# An antibody Fv against a KTSC domain-containing protein

The target was a KTSC domain-containing protein from Massilia sp. Root418.

Target sequence: MGMTKAVLTEAEDVYVDYDYEGVMFRCEAASRSIFRKFYGEAEHPLPIDHTNKLFNDALRFGERSSKEKYDSADCA

Starting Fv, with VH and VL each numbered sequentially: VH: EVQLVESGGGLVQPGGSLRLSCAASGFTVGVYVMHWVRQAPGKGLEWVAYIKLSRGSTSYADSVKGRFTISADTSKNTAYLQMNSLRAEDTAVYYCARGKRPGSHVAGYWGQGTLVTVSS VL: DIQMTQSPSSLSASVGDRVTITCRASQSIENFLAWYQQKPGKAPKLLIYSADDLYSGVPSRFSGSRSGTDFTLTISSLQPEDFATYYCQQVYPRSGRYTFGQGTKVEIK

The two are predicted to dock like this:
Amino acid sequence: MGMTKAVLTEAEDVYVDYDYEGVMFRCEAASRSIFRKFYGEAEHPLPIDHTNKLFNDALRFGERSSKEKYDSADCA
Amino acid sequence: EVQLVESGGGLVQPGGSLRLSCAASGFTVGVYVMHWVRQAPGKGLEWVAYIKLSRGSTSYADSVKGRFTISADTSKNTAYLQMNSLRAEDTAVYYCARGKRPGSHVAGYWGQGTLVTVSS
Amino acid sequence: DIQMTQSPSSLSASVGDRVTITCRASQSIENFLAWYQQKPGKAPKLLIYSADDLYSGVPSRFSGSRSGTDFTLTISSLQPEDFATYYCQQVYPRSGRYTFGQGTKVEIK
């Protein structure tokens, strides 16, 4: 069972790890913005829309993660 | 420059074994999903197996499960396909392929292939 | 396993023609479909992933679409270098086994 867009309404930032495509998402609580970070790369500076295909796949097939994993996303 | 170079193909009798190698350069095999895909002469593509070292996971096509083993050695930056109990229908060009980006299961880079012929 | 059925098996077309190749999945694979091009004696090249996302370096005349379990690769204006065999592949996460369609050979008439 995956996550839903309810992650966008939580009081704290939510981090999503979508290992299948090597990408993470940060759902920022304060702004309700979604940011994307591919493994081994810096966070993309522009937010994405909640209808983004990759983000929605990540909700269905990814896992809830942590700020620690997001900040360190697979470097090797 | 990303490169994948397969080797180890050749002629082998039914019931025999071969180990194929996929030497990688320009990237680290442990960070990517590595695949083997084969193509029998004059036929279409058949996915064989993948390994994702970062998650310690592998998967195999039913046609090879129990006979083939995919592995990788990060110290040599090489993926392998150990093929046992070979049959005539295993005759094919074997391609090594890498995911399009770290973690991705979609193959974006391919080697030149190595021919395996299983014949008496 | 999820079966992928391509049609047609082969086709002939002229330079400049719009070419459409279809692929049907035996069950839902959502958007988890890739298209590959293979020329004789060469390894396949990735064209489209996630049903409709164009891979880097692929000419914009290639596009993909999905309707339910039916997937379409379109070449808007066929070029001489597009003479090849095309394969779809499902990469559905829950399947874990990434089956190809049987291929469609495109011949330039």

Every structure and binding effect described here was predicted by computation, not measured.

## CDR-H3 and the target loop around Y20

The first mutant, VH R101S+S104I with VL R94K, was predicted to be a far weaker binder than the starting design, the initial incumbent. Originally VH R101 lay against target F38, VH S104 hydrogen-bonded to target E21, and VL R94 rested on target F61. The mutant could not be placed on the target with confidence. Isoleucine cannot supply serine's side-chain hydrogen bond, but with three simultaneous substitutions the cause remained open.

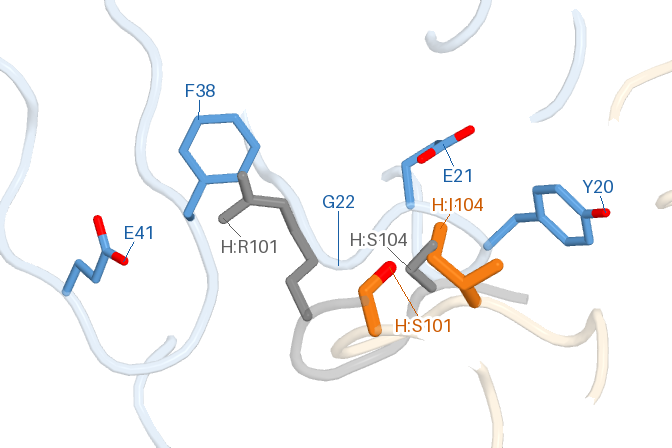
VH S104I and R101S near target Y20, E21 and F38, with old side chains gray, new ones orange and target residues blue. In every panel, a dashed line is a polar contact in that particular model; some don't hold up in repeat predictions, and the text doesn't count them.

VH R101F with VL R94P appeared to compromise predicted binding severely. The phenylalanine left target F38 for E21 and G22, while the proline still touched target F61. Further away, VL N31 and S50 lost contacts with target K53, and VL F32 with target D57. Losses so distant from VH 101 suggested that the whole Fv had shifted, though either substitution could have been responsible.

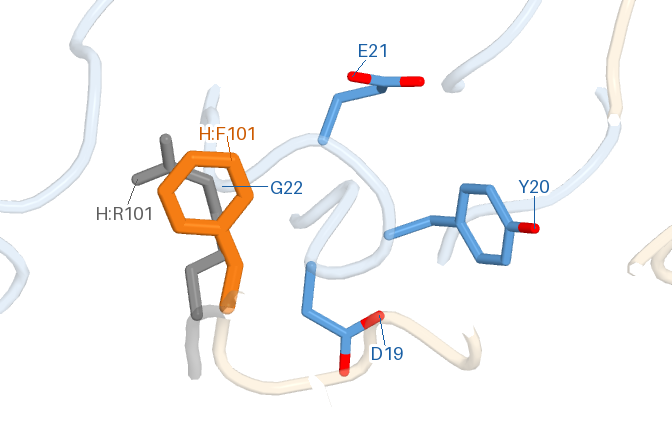
VH R101F near target D19, Y20, E21 and G22, with the old binder laid onto the new pose.

With VH H105E alone, the Fv was expected to bind about as before. Like histidine, glutamate lay against target Y20 and kept a backbone-to-backbone hydrogen bond with it, an interaction that needs no particular side chain. Its negative charge sat close to target D19, but VH R101 gained a salt bridge and a hydrogen bond to target E21, perhaps offsetting the repulsion.

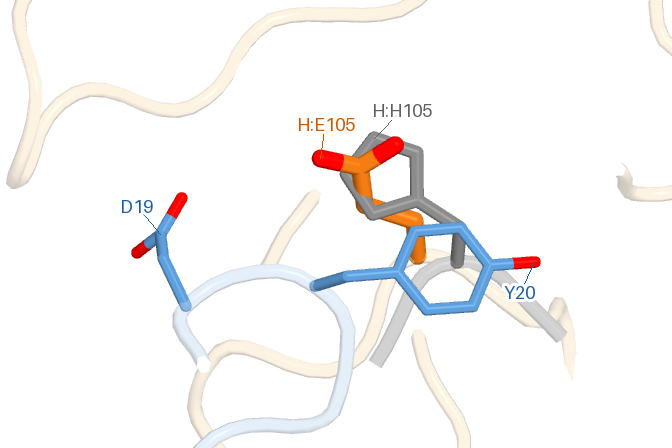
VH H105E beside target D19 and Y20.

## The charged contacts of CDR-L2 and CDR-H2

Versus the incumbent, VH S104G with VL S50R was predicted to bind much more weakly. Glycine gave up the hydrogen bond to target E21 and only grazed that loop. VL S50 had hydrogen-bonded to target K53 through both backbone and side chain, whereas arginine lay against target L54 instead. A long cation is plausibly a poor neighbour for lysine, but either lost anchor could have mattered.

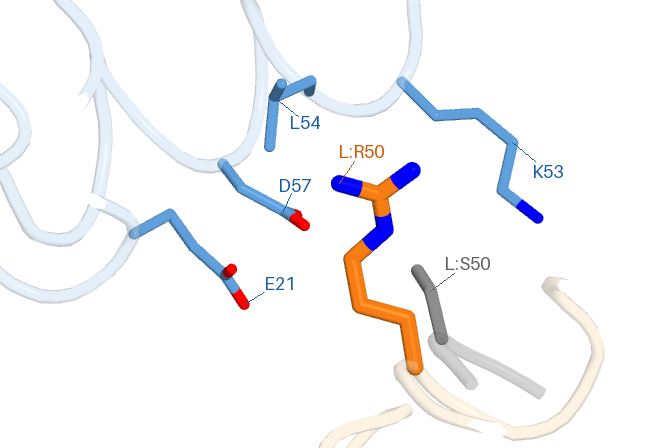
VL S50R among target E21, K53, L54 and D57.

VH R55V with VL D52Y+R94H also seemed, in the prediction, to damage binding heavily. VH R55 had formed salt bridges with target D17 and D19, and VL D52 with target K53. Their uncharged replacements hardly reached those partners, and VL S50 lost its bonds to K53 too. The histidine stayed on target F61. Removing charge pairs on both chains at once was a likely explanation.

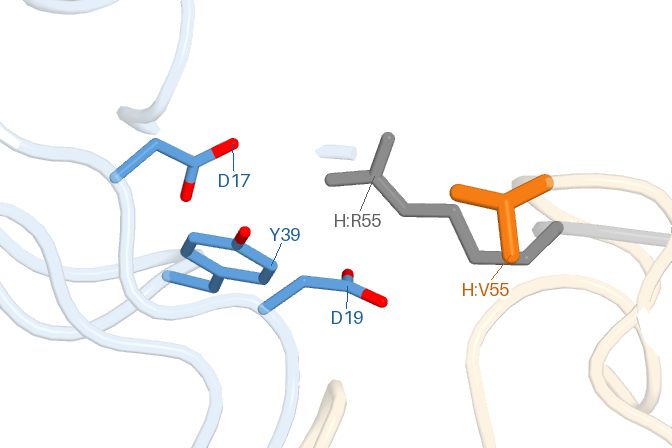
VH R55V near target D17, D19 and Y39.

## Around target Y20 and F61

Carrying VH H105Y and VL P93Y, the Fv was predicted to bind the target less readily. Both tyrosines kept the packing partners of their predecessors: target Y20 for VH 105, and target Y20 and F61 for VL 93. However, the backbone hydrogen bond from VH 105 to Y20 disappeared. Two larger rings may have crowded the site, or losing proline may have loosened CDR-L3.

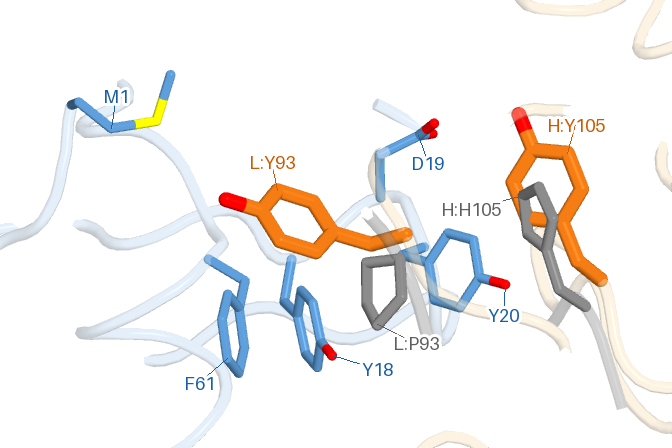
VL P93Y and VH H105Y around target D19, Y20 and F61.

The mutant combining VH H105W with VL F32T+D53Q was probably a far weaker binder than the incumbent, by the same computation. Tryptophan preserved the backbone bond to target Y20 and added packing on D19, so bulk at VH 105 did not necessarily break that bond. VL F32 had spanned target Y20, D57 and F61, but the smaller threonine reached only F61. Glutamine forfeited the salt bridge from VL D53 to target K53. The VL losses were the more obvious suspects, though neither was tested alone.

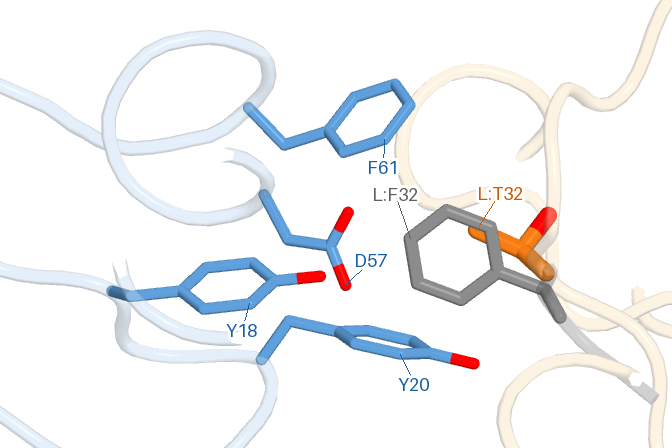
VL F32T facing target Y18, Y20, D57 and F61.

VL R94L appeared to be neutral for predicted binding. Leucine lay on target F61 just as arginine had, suggesting that this contact needed only a stretch of hydrocarbon. It also hinted that the earlier mutants involving VL 94 had suffered from their other substitutions, although lysine, proline and histidine need not behave like leucine.

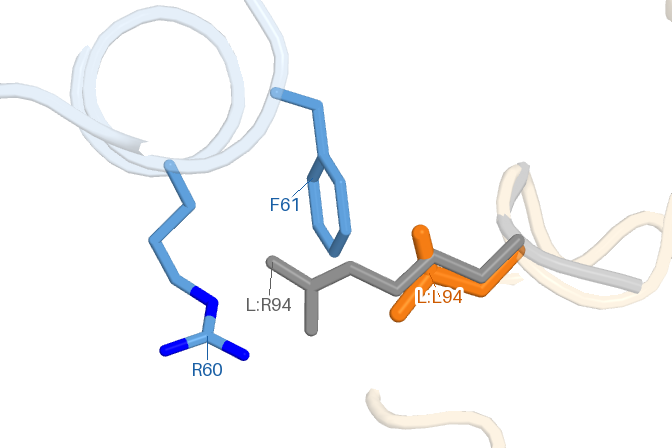
VL R94L beside target R60 and F61.

## CDR-H3, CDR-L1 and their neighbours

With VH R101Q, the Fv was expected to bind less well. Glutamine kept the packing on target F38 and even added a hydrogen bond to the backbone of target E21, so the contacts alone did not explain the decline. Arginine's broad, charged guanidinium group may have suited this acidic neighbourhood better.

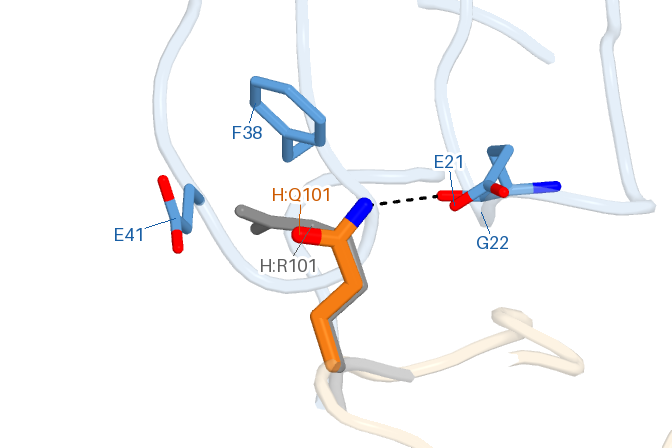
VH R101Q among target E21, G22, F38 and E41.

Versus the incumbent, VH H105E with VL N31H was predicted to be the stronger binder, and it became the new incumbent. The glutamate behaved as it had alone, holding target Y20, while VH R101 again paired with target E21. VL N31 had touched only target K53; histidine kept that contact and also packed against and hydrogen-bonded to target D57. Because H105E by itself had been neutral, the gain pointed to N31H, at least in this pairing. Its ring could plausibly bridge two residues a helical turn apart.

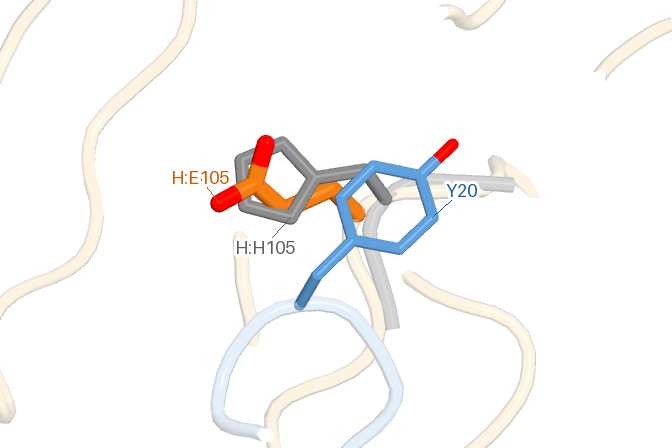
VH H105E against target Y20.

VH Y32N+V33G with VL E30L appeared to boost predicted binding further, and all three substitutions were carried forward. Neither VH position had a steady target contact before or after. VL 30 traded a salt bridge with target R60 for packing on R60 and F61, and leucine suits both an aromatic ring and the hydrocarbon stem of arginine. Meanwhile VL R94 gained a salt bridge to target D19, as VH K52 lost its own and VH R55 let go of target D17. The leucine offered the most direct explanation, but the VH pair could have acted through loop shape.

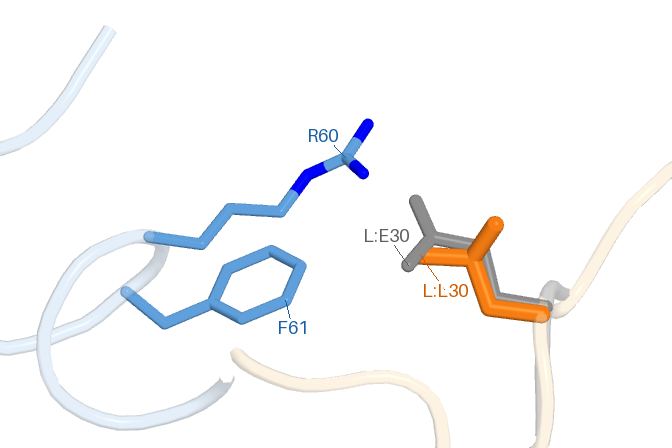
VL E30L beside target R60 and F61.

Given VH R55K+P102N and VL H31Y, the Fv was predicted to bind far less readily. In the incumbent, VH R55 paired with target D19, VH P102 skimmed target E21, G22 and Y39, and VL H31 engaged target K53 and D57. No reliable binding arrangement emerged for the mutant. Lysine's shorter reach, a more flexible CDR-H3 and the larger ring at VL 31 were all possible causes.

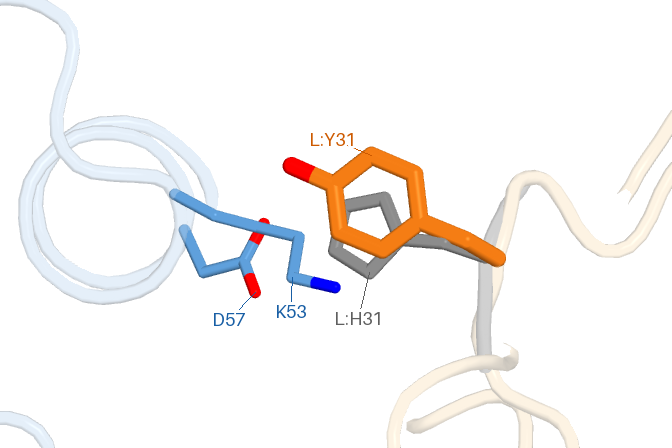
VL H31Y near target K53 and D57, with the mutant laid onto the earlier design's pose.

## The VH side, from target E21 to A76

Against the incumbent, VH R101H+S104Q was computed to be a much weaker binder. R101 had by now held target E21 through both a salt bridge and a hydrogen bond to its backbone. Histidine stayed on target F38 but bonded to E41 instead. Glutamine touched E21 without serine's hydrogen bond, and VH K100 lost its salt bridge there as well. The result was consistent with the collapse of the polar network around E21.

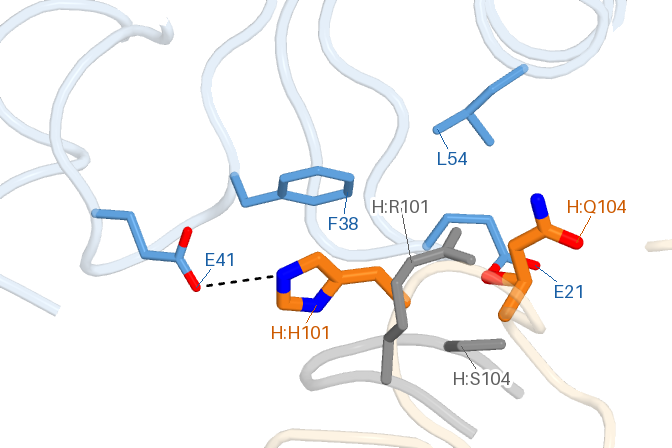
VH R101H and S104Q near target E21, F38 and E41, with the old binder laid onto the new pose.

VH R101K alone appeared to compromise predicted binding badly. Lysine retained the positive charge and the packing on target F38, yet it paired with target E41 and abandoned both bonds to E21. Charge alone was evidently insufficient. Together with the glutamine result, this suggested that the site favoured arginine's combination of charge, reach and multiple hydrogen-bond donors.

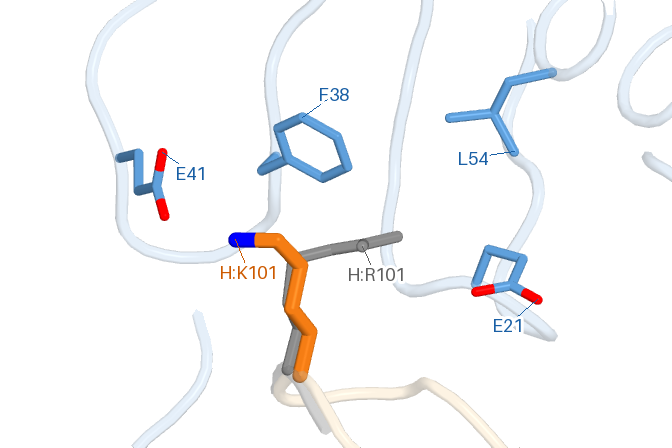
VH R101K among target E21, F38 and E41.

With VH V31A, the Fv was expected to bind much as before, and the incumbent stayed. Valine had rested on target Y39, whereas alanine touched C75 and A76 at the target's C terminus. One small nonpolar contact seemed to substitute for another.

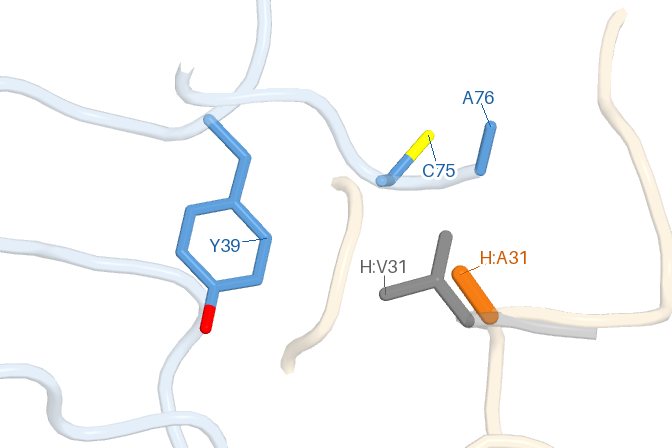
VH V31A near target Y39, C75 and A76.

## CDR-L3 at target Y20

Versus the incumbent, the VL V91F mutant was predicted to be about an equally good binder and was not kept. Valine's backbone had hydrogen-bonded to target Y20; phenylalanine lost that bond and only brushed target E21. VL R94 exchanged its salt bridge with target D19 for packing on Y20 and F61, which may have compensated.

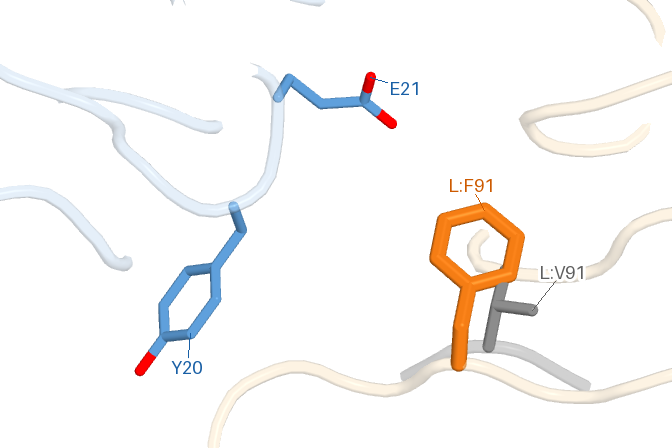
VL V91F near target Y20 and E21.

VL V91T appeared to improve predicted binding, and this mutant became the incumbent. Threonine, nearly the same shape as valine, kept the backbone hydrogen bond to target Y20. VH K52 regained its salt bridge with target D19, although VH E105 also came close to that like charge. The new hydroxyl showed no target contact of its own, so the benefit was probably indirect.

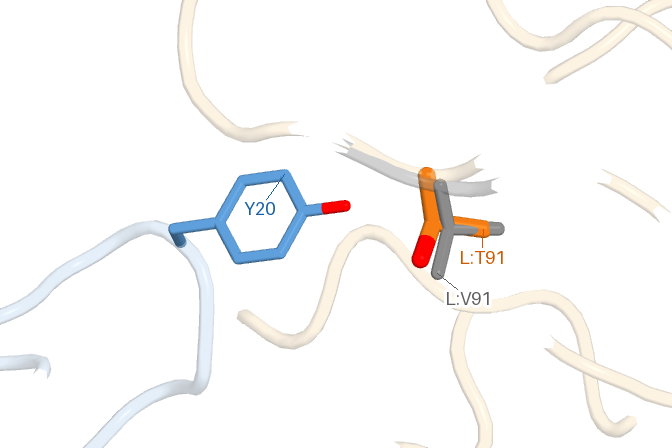
VL V91T beside target Y20.

With VH T28M and VL P93K, the Fv was expected to bind far less readily. VH T28 had hydrogen-bonded to the backbone of target A76, and VL P93 had nestled against target Y20 and F61. The mutant's position on the target could not be settled. Methionine lacks threonine's hydroxyl, and lysine brought a flexible, charged chain to an aromatic site, but their effects could not be separated.

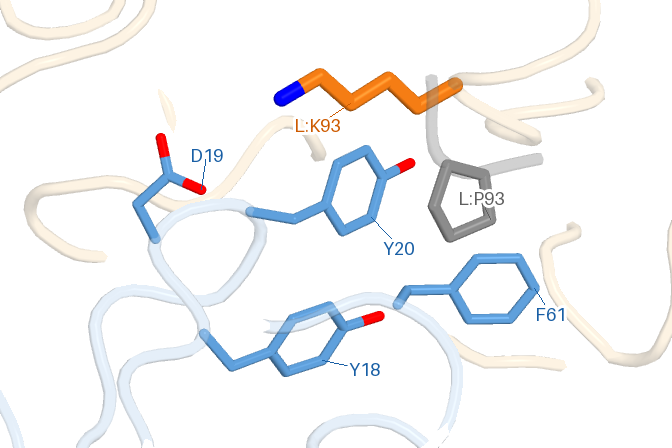
VL P93K near target Y18, D19, Y20 and F61, with the mutant laid onto the earlier design's pose.

## The interface as a whole

The best design carried VH Y32N+V33G+H105E and VL E30L+N31H+V91T. It was predicted to bind far better than the starting Fv, with a confidently modelled interface.

Final sequence: VH: EVQLVESGGGLVQPGGSLRLSCAASGFTVGVNGMHWVRQAPGKGLEWVAYIKLSRGSTSYADSVKGRFTISADTSKNTAYLQMNSLRAEDTAVYYCARGKRPGSEVAGYWGQGTLVTVSS VL: DIQMTQSPSSLSASVGDRVTITCRASQSILHFLAWYQQKPGKAPKLLIYSADDLYSGVPSRFSGSRSGTDFTLTISSLQPEDFATYYCQQTYPRSGRYTFGQGTKVEIK

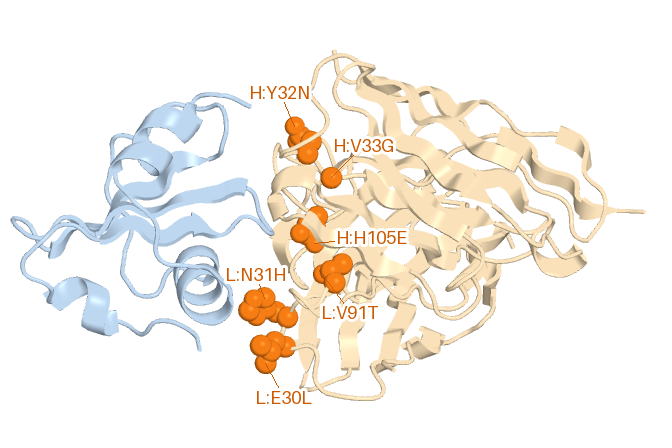
The final complex, with the target pale blue, the binder pale orange and side chains that differ from the start as orange spheres.

The predictions favoured surrounding the target's acidic loop with cations and hydrogen-bond donors: VH K52, VH R55 and VL R94 at D19, and VH K100, R101 and S104 at E21. Arginine at VH 101 had the clearest support, since both single replacements were predicted to weaken binding. Target Y20 was held by the backbones of VH 105 and VL 91, with threonine preferred at the latter.

On the target's helical face, the favoured design placed VL L30, F32, Y92 and P93 against F61, VL H31 across K53 and D57, and the small polar VL S50 and acidic VL D52 and D53 around K53. VH 31 and VL 94 each tolerated another nonpolar side chain.

The predictions argued chiefly against replacing VH R101, even with lysine. Less firmly, because these substitutions came only in combinations, they disfavoured replacing VH S104, VH R55 or VL P93, shrinking VL F32, and removing the polar partners of target K53.